# Substitutions in a minibinder against a DUF4143 protein

The target is a DUF4143 domain-containing protein from Hyphomicrobium.

Target sequence: MTLLMREIMVALTGKRFPLEDEKATQSAIWDVFRFQTVYGASREVRVAGGIIDFLIDDVGIEVKIKGQAASIMRQLRAYADEPAISGLILVTSKPVALGPTIGGKPVAVFDMARAWL

Starting binder: GLEELMKELAEIKKELEKLLKSAAKKRKKGKKLTKDQKKEFKRLFKKYVNVKKRIFKELEERERESGGEDLSEKNMEALLALNSVRNVMIDIAQ

Computed backbone of the complex, before any changes:
Amino acid sequence: MTLLMREIMVALTGKRFPLEDEKATQSAIWDVFRFQTVYGASREVRVAGGIIDFLIDDVGIEVKIKGQAASIMRQLRAYADEPAISGLILVTSKPVALGPTIGGKPVAVFDMARAWL
Amino acid sequence: GLEELMKELAEIKKELEKLLKSAAKKRKKGKKLTKDQKKEFKRLFKKYVNVKKRIFKELEERERESGGEDLSEKNMEALLALNSVRNVMIDIAQ
Repeated sequence: MTLLMREIMVALTGKRFPLEDEKATQSAIWDVFRFQTVYGASREVRVAGGIIDFLIDDVGIEVKIKGQAASIMRQLRAYADEPAISGLILVTSKPVALGPTIGGKPVAVFDMARAWL
Repeated sequence: GLEELMKELAEIKKELEKLLKSAAKKRKKGKKLTKDQKKEFKRLFKKYVNVKKRIFKELEERERESGGEDLSEKNMEALLALNSVRNVMIDIAQ
């Protein structure tokens, strides 16, 4: 993980995000990012692989509450091909096992369910 | 160095906590932040951004000198401190 990725993970830690509605989840996460941005933060950013939920400098952040692991992996790999993205964070309510990289770029998983236990 | 930057950050946090207390008092009376309070928040936010950039530069230098991805306990402490200040700013702005 890069330093910026670690800082983003710390920023999300210990917060309880709603888990039932992906749109509500994304809004709650944005409230964390919008007031602390050192490196420009944007949401719903169009890249070659689709629309990524958040982009902070060169770190892409995707929120997934539902979906199959294979579908999530395909989406992350597509985002990893984007030159503007140097690292990826998957924010999810399910246990997802990812290797440390996708397409040579660092990846991390933030498990939202931990704050509810 | 990092110790001096952490002292700067701690002072910014103290000033933001004073602003939070006065903002909370206004909210209890159903009042919004004054122009002076908004101006003070913007001033402190700019100081925070500047200190954070310098802290990140210092942490990147430490990681480069260590030759690895191993974050020391001191580096993690800095990230946690930056986050604690962010949370005060979120509380002021809601």

All structures and binding changes here are computed predictions, unconfirmed by measurement.

## p.Phe56His

Binder Phe56, in helix 2, rests against target Leu3, Leu4 and Glu7. Before p.Phe56His goes on an order sheet, is it expected to hurt binding?

Yes, predicted binding suffers greatly. Histidine hydrogen-bonds to target Glu7 and Tyr39 but leaves both leucines, and binder Arg86 loses its salt bridge to Glu7. The new polar contacts probably cannot repay these losses.

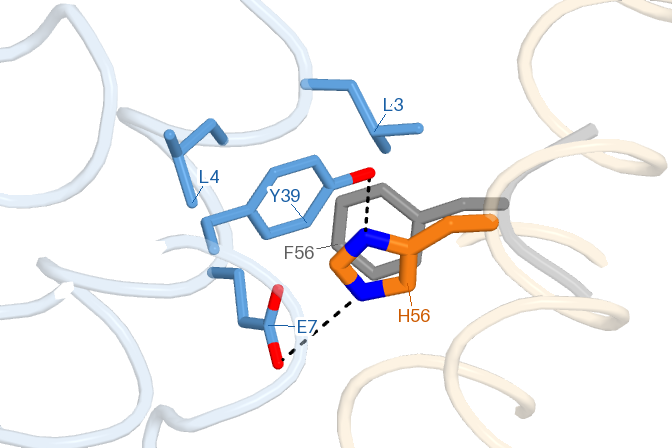
Close-up of p.Phe56His, with the old side chain gray, the new one orange, and target Leu3, Leu4, Glu7 and Tyr39 blue. These views use one predicted model apiece and draw its polar contacts as dashes; some don't hold up in repeat predictions, and the text doesn't count them.

## p.Lys52Met

Binder Lys52, in helix 2, forms a salt bridge with target Glu7 and touches Val38. Does p.Lys52Met damage the interface?

Yes, predicted binding falls sharply. No reliable bound arrangement emerges. Methionine is similarly long but uncharged, so losing the salt bridge is a plausible cause.

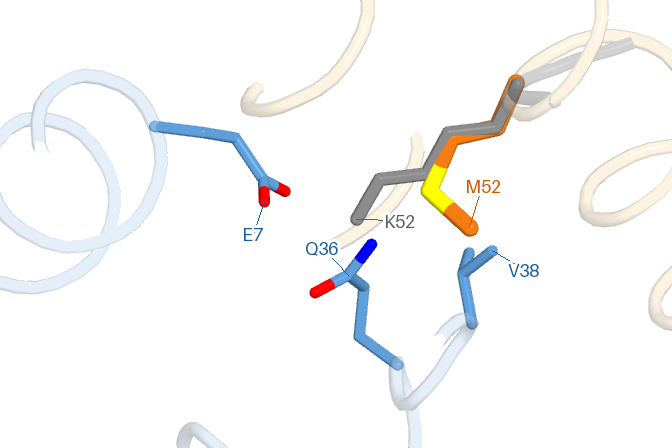
p.Lys52Met with target Glu7, Gln36 and Val38.

## p.Leu71Asp

Leu71, in a binder loop, leans on target Arg6. Does p.Leu71Asp undermine what the current lead, still the starting binder, does well?

No, it is predicted to keep pace, though it is not adopted. Aspartate finds no lasting partner, despite Arg6's opposite charge. New contacts elsewhere with target Thr37 and Val10 may compensate, or the leucine may contribute little.

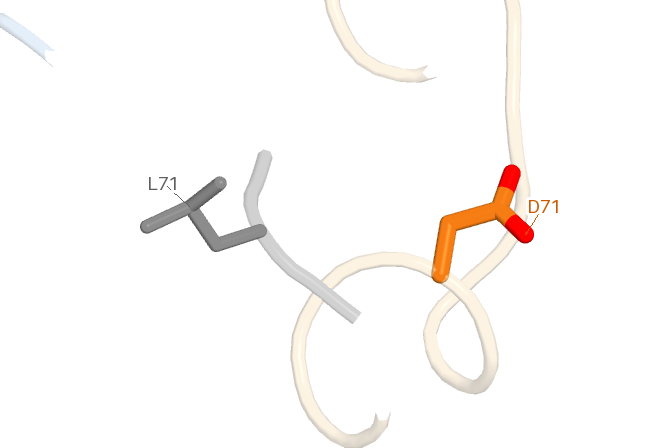
The binder site of p.Leu71Asp.

## p.Glu69Asp

Glu69, in the same binder loop, only grazes target Arg6. Does p.Glu69Asp represent an improvement?

No, modelled binding is neither better nor worse, and the current lead stays. The shorter acid has no persistent target contact, but there was probably little to lose.

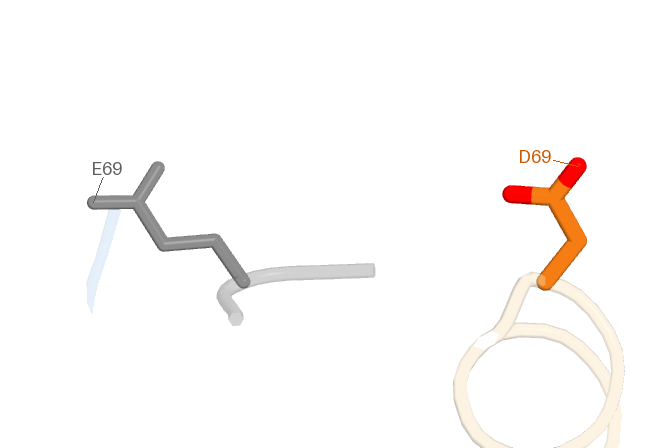
The binder site of p.Glu69Asp.

## p.Leu71Ile

This design replaces binder Leu71, which lies against target Arg6, with its isomer. Is binding up, down or flat after p.Leu71Ile?

About flat, by prediction, so leucine stays. Isoleucine also lets go of Arg6. With both an acid and a hydrophobic replacement tolerated, that contact looks dispensable.

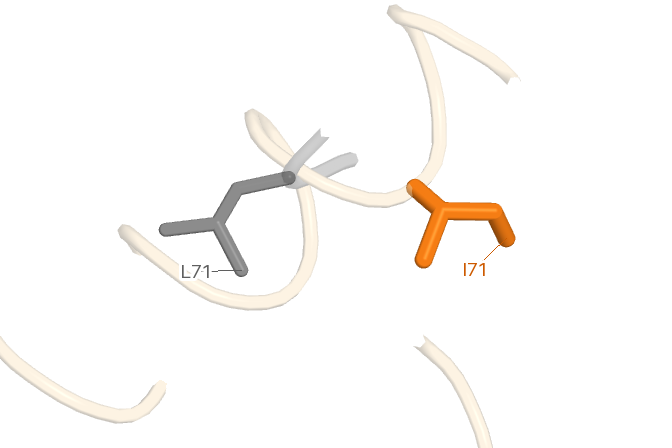
The binder site of p.Leu71Ile.

## p.Ala93Ser

Binder Ala93, near the end of helix 3, meets target Phe35. What happens to binding with p.Ala93Ser?

It is computed to be roughly unchanged, and alanine remains. Serine only brushes the ring, suggesting that close packing here adds little.

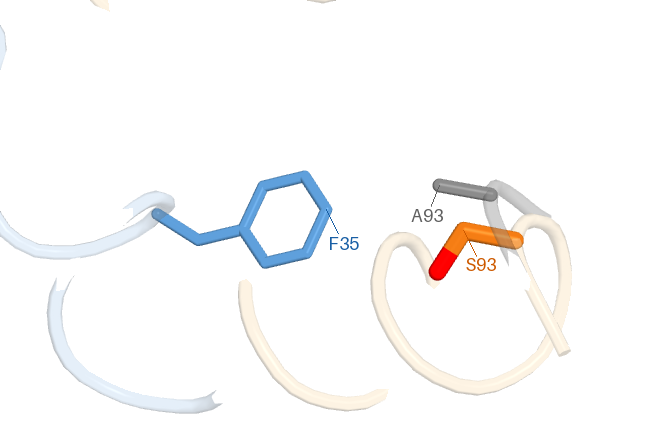
p.Ala93Ser with target Phe35.

## p.Val49Ser

Binder Val49, in helix 2, sits against target Val38. Would ordering p.Val49Ser mean giving up some binding?

No, it is predicted to help, and this design becomes the current lead. Ser49 settles against target Thr37, as does binder Phe45, while binder Arg86 gains a hydrogen bond to the backbone of target Val32. A small polar side chain may let this target loop seat better.

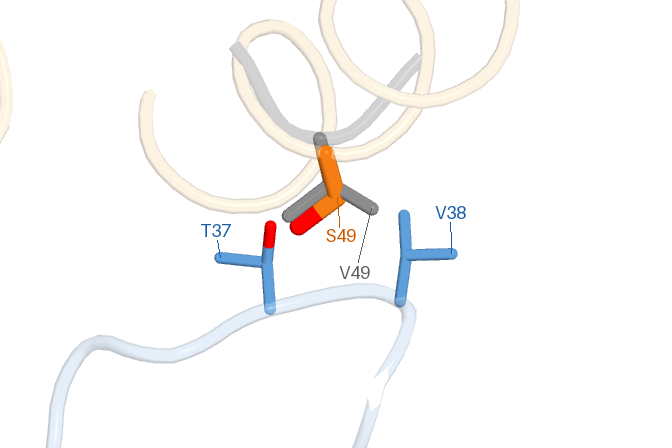
p.Val49Ser with target Thr37 and Val38.

## p.Arg86Ile

Binder Arg86, in helix 3, pairs with target Glu7, touches Ala11, and hydrogen-bonds to Gln36 and the Val32 backbone. Does p.Arg86Ile harm the interface?

Yes, binding is expected to suffer. Isoleucine merely skims target Glu7, Ala11, Val32 and Phe35. It lacks the reach, charge and hydrogen-bond donors that this site appears to favor.

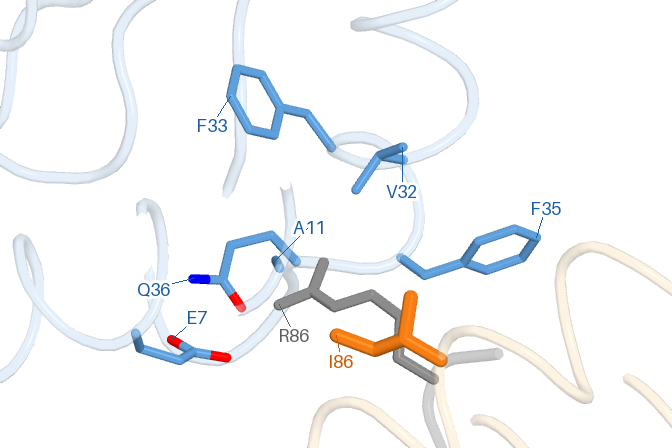
p.Arg86Ile with target Glu7, Ala11, Val32, Phe35 and Gln36.

## p.Ile90Thr

Binder Ile90, in helix 3, presses on target Phe35. Does p.Ile90Thr undercut the current lead?

Yes, severely, according to the prediction. Threonine makes only glancing contact with target Asp31 and Phe35, and binder Met89, Arg86 and Leu79 each lose some packing. A smaller, more polar residue probably covers the aromatic ring poorly.

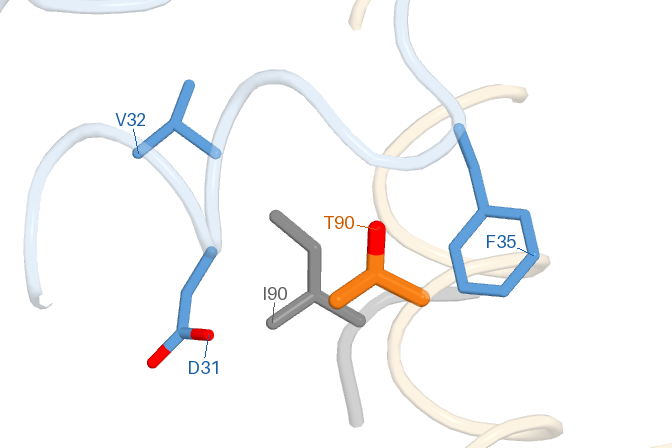
p.Ile90Thr with target Asp31, Val32 and Phe35.

## p.Ile90Arg

Here binder Ile90, beside target Phe35, gives way to a long, charged residue. Is p.Ile90Arg an improvement?

No, predicted binding is about the same, and isoleucine stays. Arginine lies against target Val32 and Phe35, though near the like charge of Lys15. Its hydrocarbon stem may supply the packing that threonine cannot.

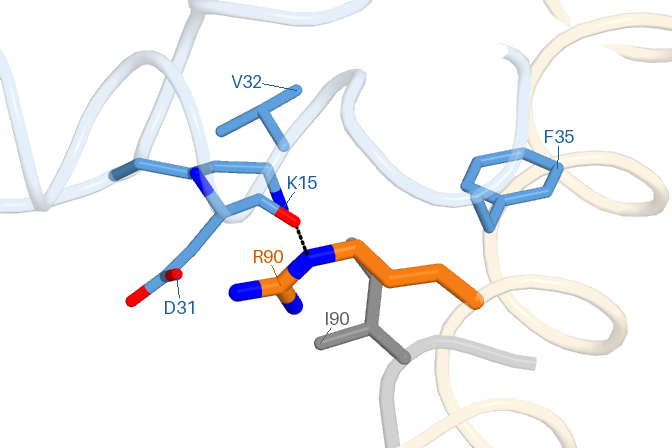
p.Ile90Arg with target Lys15, Asp31, Val32 and Phe35.

## p.Asp70Gln

Asp70, in the binder loop, has only marginal contact with target Arg6. Up, down or flat: where does binding go after p.Asp70Gln?

Up, in the prediction, and the current lead now carries both Ser49 and Gln70. Glutamine holds no consistent contact with the target, so the contacts do not explain the gain.

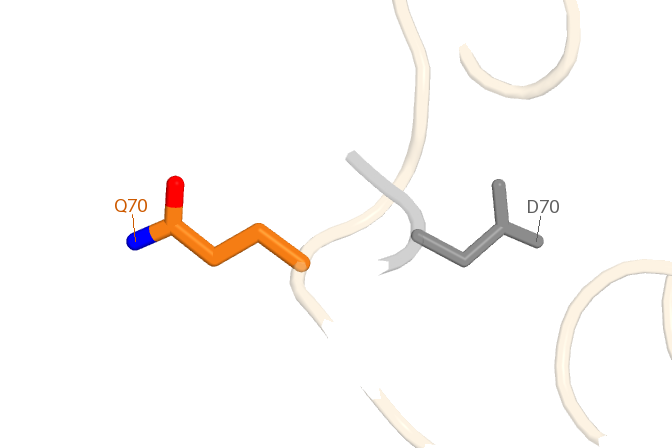
The binder site of p.Asp70Gln.

## p.Arg86Ile alongside Gln70

In the current lead, binder Arg86 still engages target Glu7, Ala11, Val32 and Gln36. What happens with p.Arg86Ile in this background?

Predicted binding gets much weaker. Isoleucine scarcely reaches target Gln36, and binder Tyr48 and Ser49 come away from target Thr37. Arginine's polar network may therefore help position helix 2 as well.

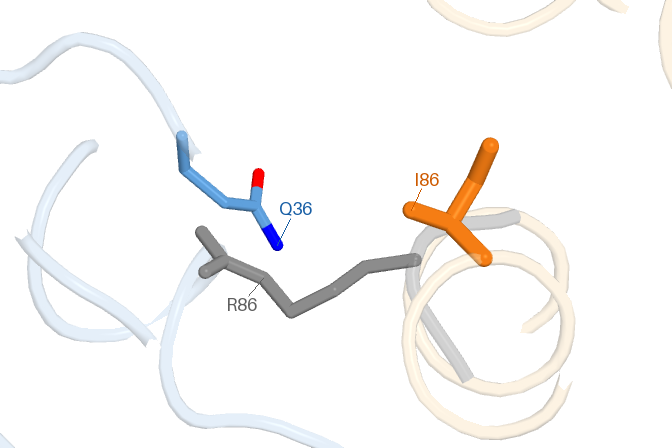
p.Arg86Ile with target Gln36.

## p.Leu82Lys

Binder Leu82, in helix 3, has no regular partner on the target. Before p.Leu82Lys is ordered, should any loss of binding be expected?

Yes, a large loss is predicted. The binder cannot be placed on the target with confidence, and direct contacts offer no explanation. One possibility is that leucine supports the binder's own helical packing, which a charge would disturb.

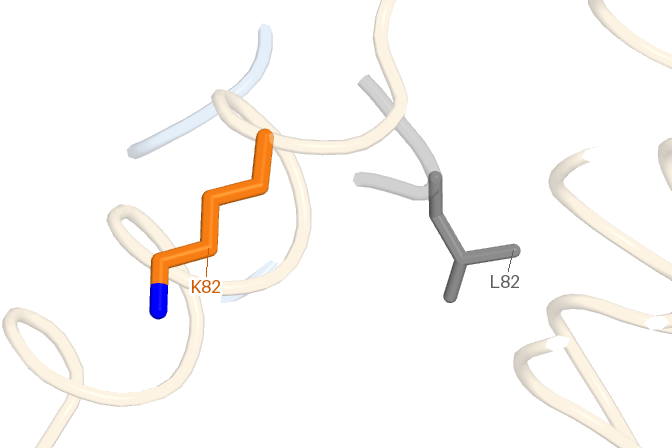
The binder site of p.Leu82Lys.

## p.Phe56Tyr

Binder Phe56 now nestles among target Leu3, Leu4, Glu7 and Tyr39. Does adding a hydroxyl through p.Phe56Tyr damage the interface?

Yes, computed binding suffers badly, and the bound arrangement is uncertain. Together with the histidine result, this suggests that the site accommodates a plain hydrophobic ring much better than one bearing polar atoms.

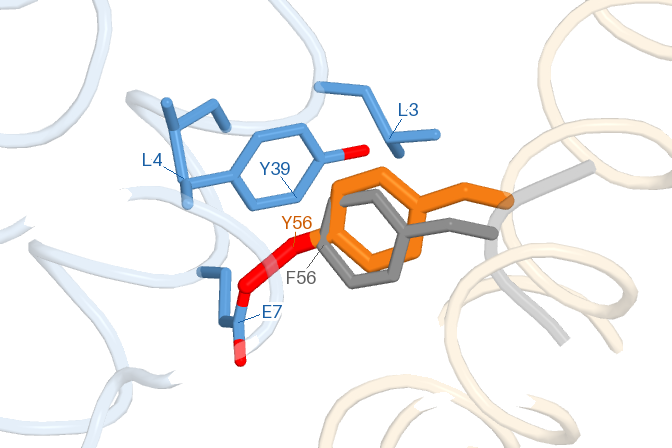
p.Phe56Tyr with target Leu3, Leu4, Glu7 and Tyr39.

## p.Asn83Ala

Binder Asn83, in helix 3, contacts target Val10. Does p.Asn83Ala undermine the current lead?

Yes, predicted binding is far weaker. No dependable model of the complex results. Alanine generally suits helices, but it may be too short to fill the space beside Val10.

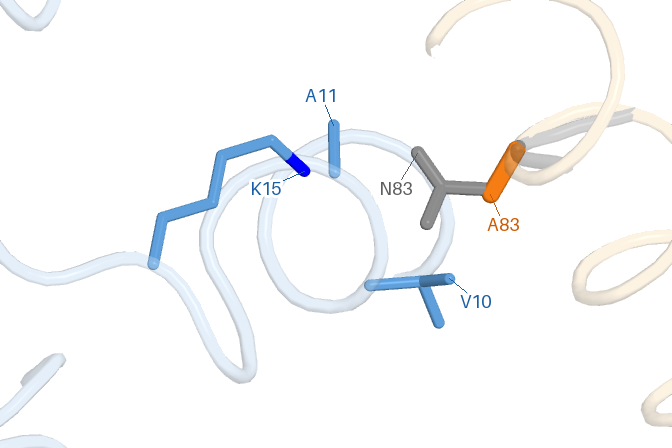
p.Asn83Ala with target Val10, Ala11 and Lys15.

## p.Glu63Phe

Binder Glu63, in helix 2, touches target Leu3 and forms a salt bridge with Arg6. Does p.Glu63Phe improve binding?

No, it is a large predicted regression. The ring meets target Thr2, Leu3 and Arg6, but the salt bridge disappears. Binder Leu59 and Leu79 also lose target Leu3, and Leu79 loses Arg6. The bulky ring seems to displace useful packing as well as removing a charge pair.

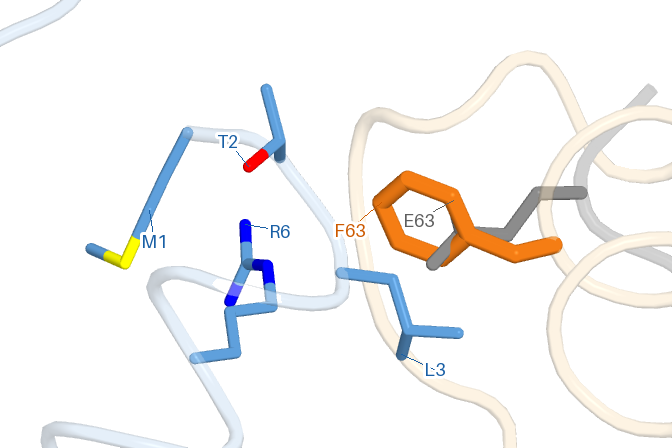
p.Glu63Phe with target Met1, Thr2, Leu3 and Arg6.

## p.Arg86Ser

This design puts a small polar residue in place of binder Arg86, the partner of target Glu7, Ala11, Val32 and Gln36. Is binding up, down or flat after p.Arg86Ser?

Far down, as modelled. Serine only brushes target Phe35 and Gln36, while binder Phe45, Tyr48 and Ser49 lose target Thr37. Polarity alone apparently cannot replace arginine's length and charge.

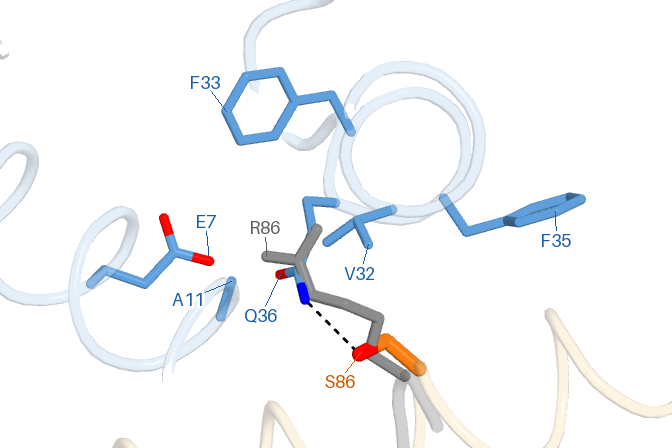
p.Arg86Ser with target Glu7, Ala11, Val32, Phe35 and Gln36.

## The design with p.Val49Ser and p.Asp70Gln

The best design overall carries these two substitutions and is predicted to bind far better than the starting binder. In its confidently modelled interface, binder Ser49 also hydrogen-bonds to target Thr37.

Final sequence: GLEELMKELAEIKKELEKLLKSAAKKRKKGKKLTKDQKKEFKRLFKKYSNVKKRIFKELEERERESGGEQLSEKNMEALLALNSVRNVMIDIAQ

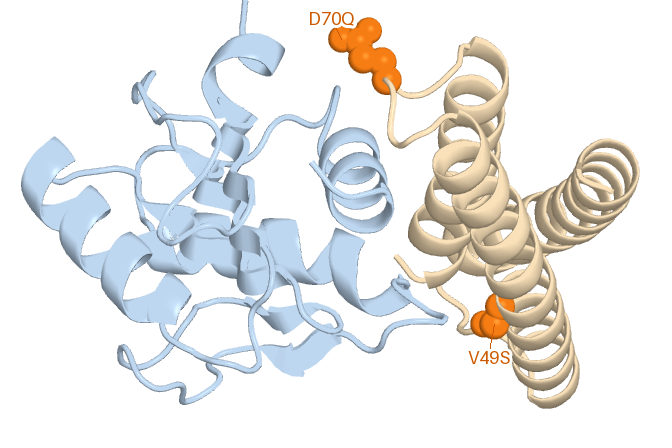
The final complex, with the target pale blue, the binder pale orange, and the side chains from p.Val49Ser and p.Asp70Gln as orange spheres.

## What this target wants from a binder

The predictions favor hydrophobic packing bordered by matched charges. On the binder, that means phenylalanine at 56 against target Leu3 and Leu4, long positive side chains at 52 and 86 for target Glu7, and an acid at 63 for target Arg6. They also favor binder Asn83 over alanine beside target Val10, a small hydroxyl-bearing residue at 49 for target Thr37, and enough hydrocarbon at 90 to cover target Phe35.

Binder positions 69, 71 and 93 tolerate the substitutions tried, and glutamine is preferred to aspartate at 70 for reasons the contacts leave open. The predictions argue against polar rings at 56, threonine at 90, lysine at 82, and any of the tested replacements that remove a salt bridge at 52, 63 or 86.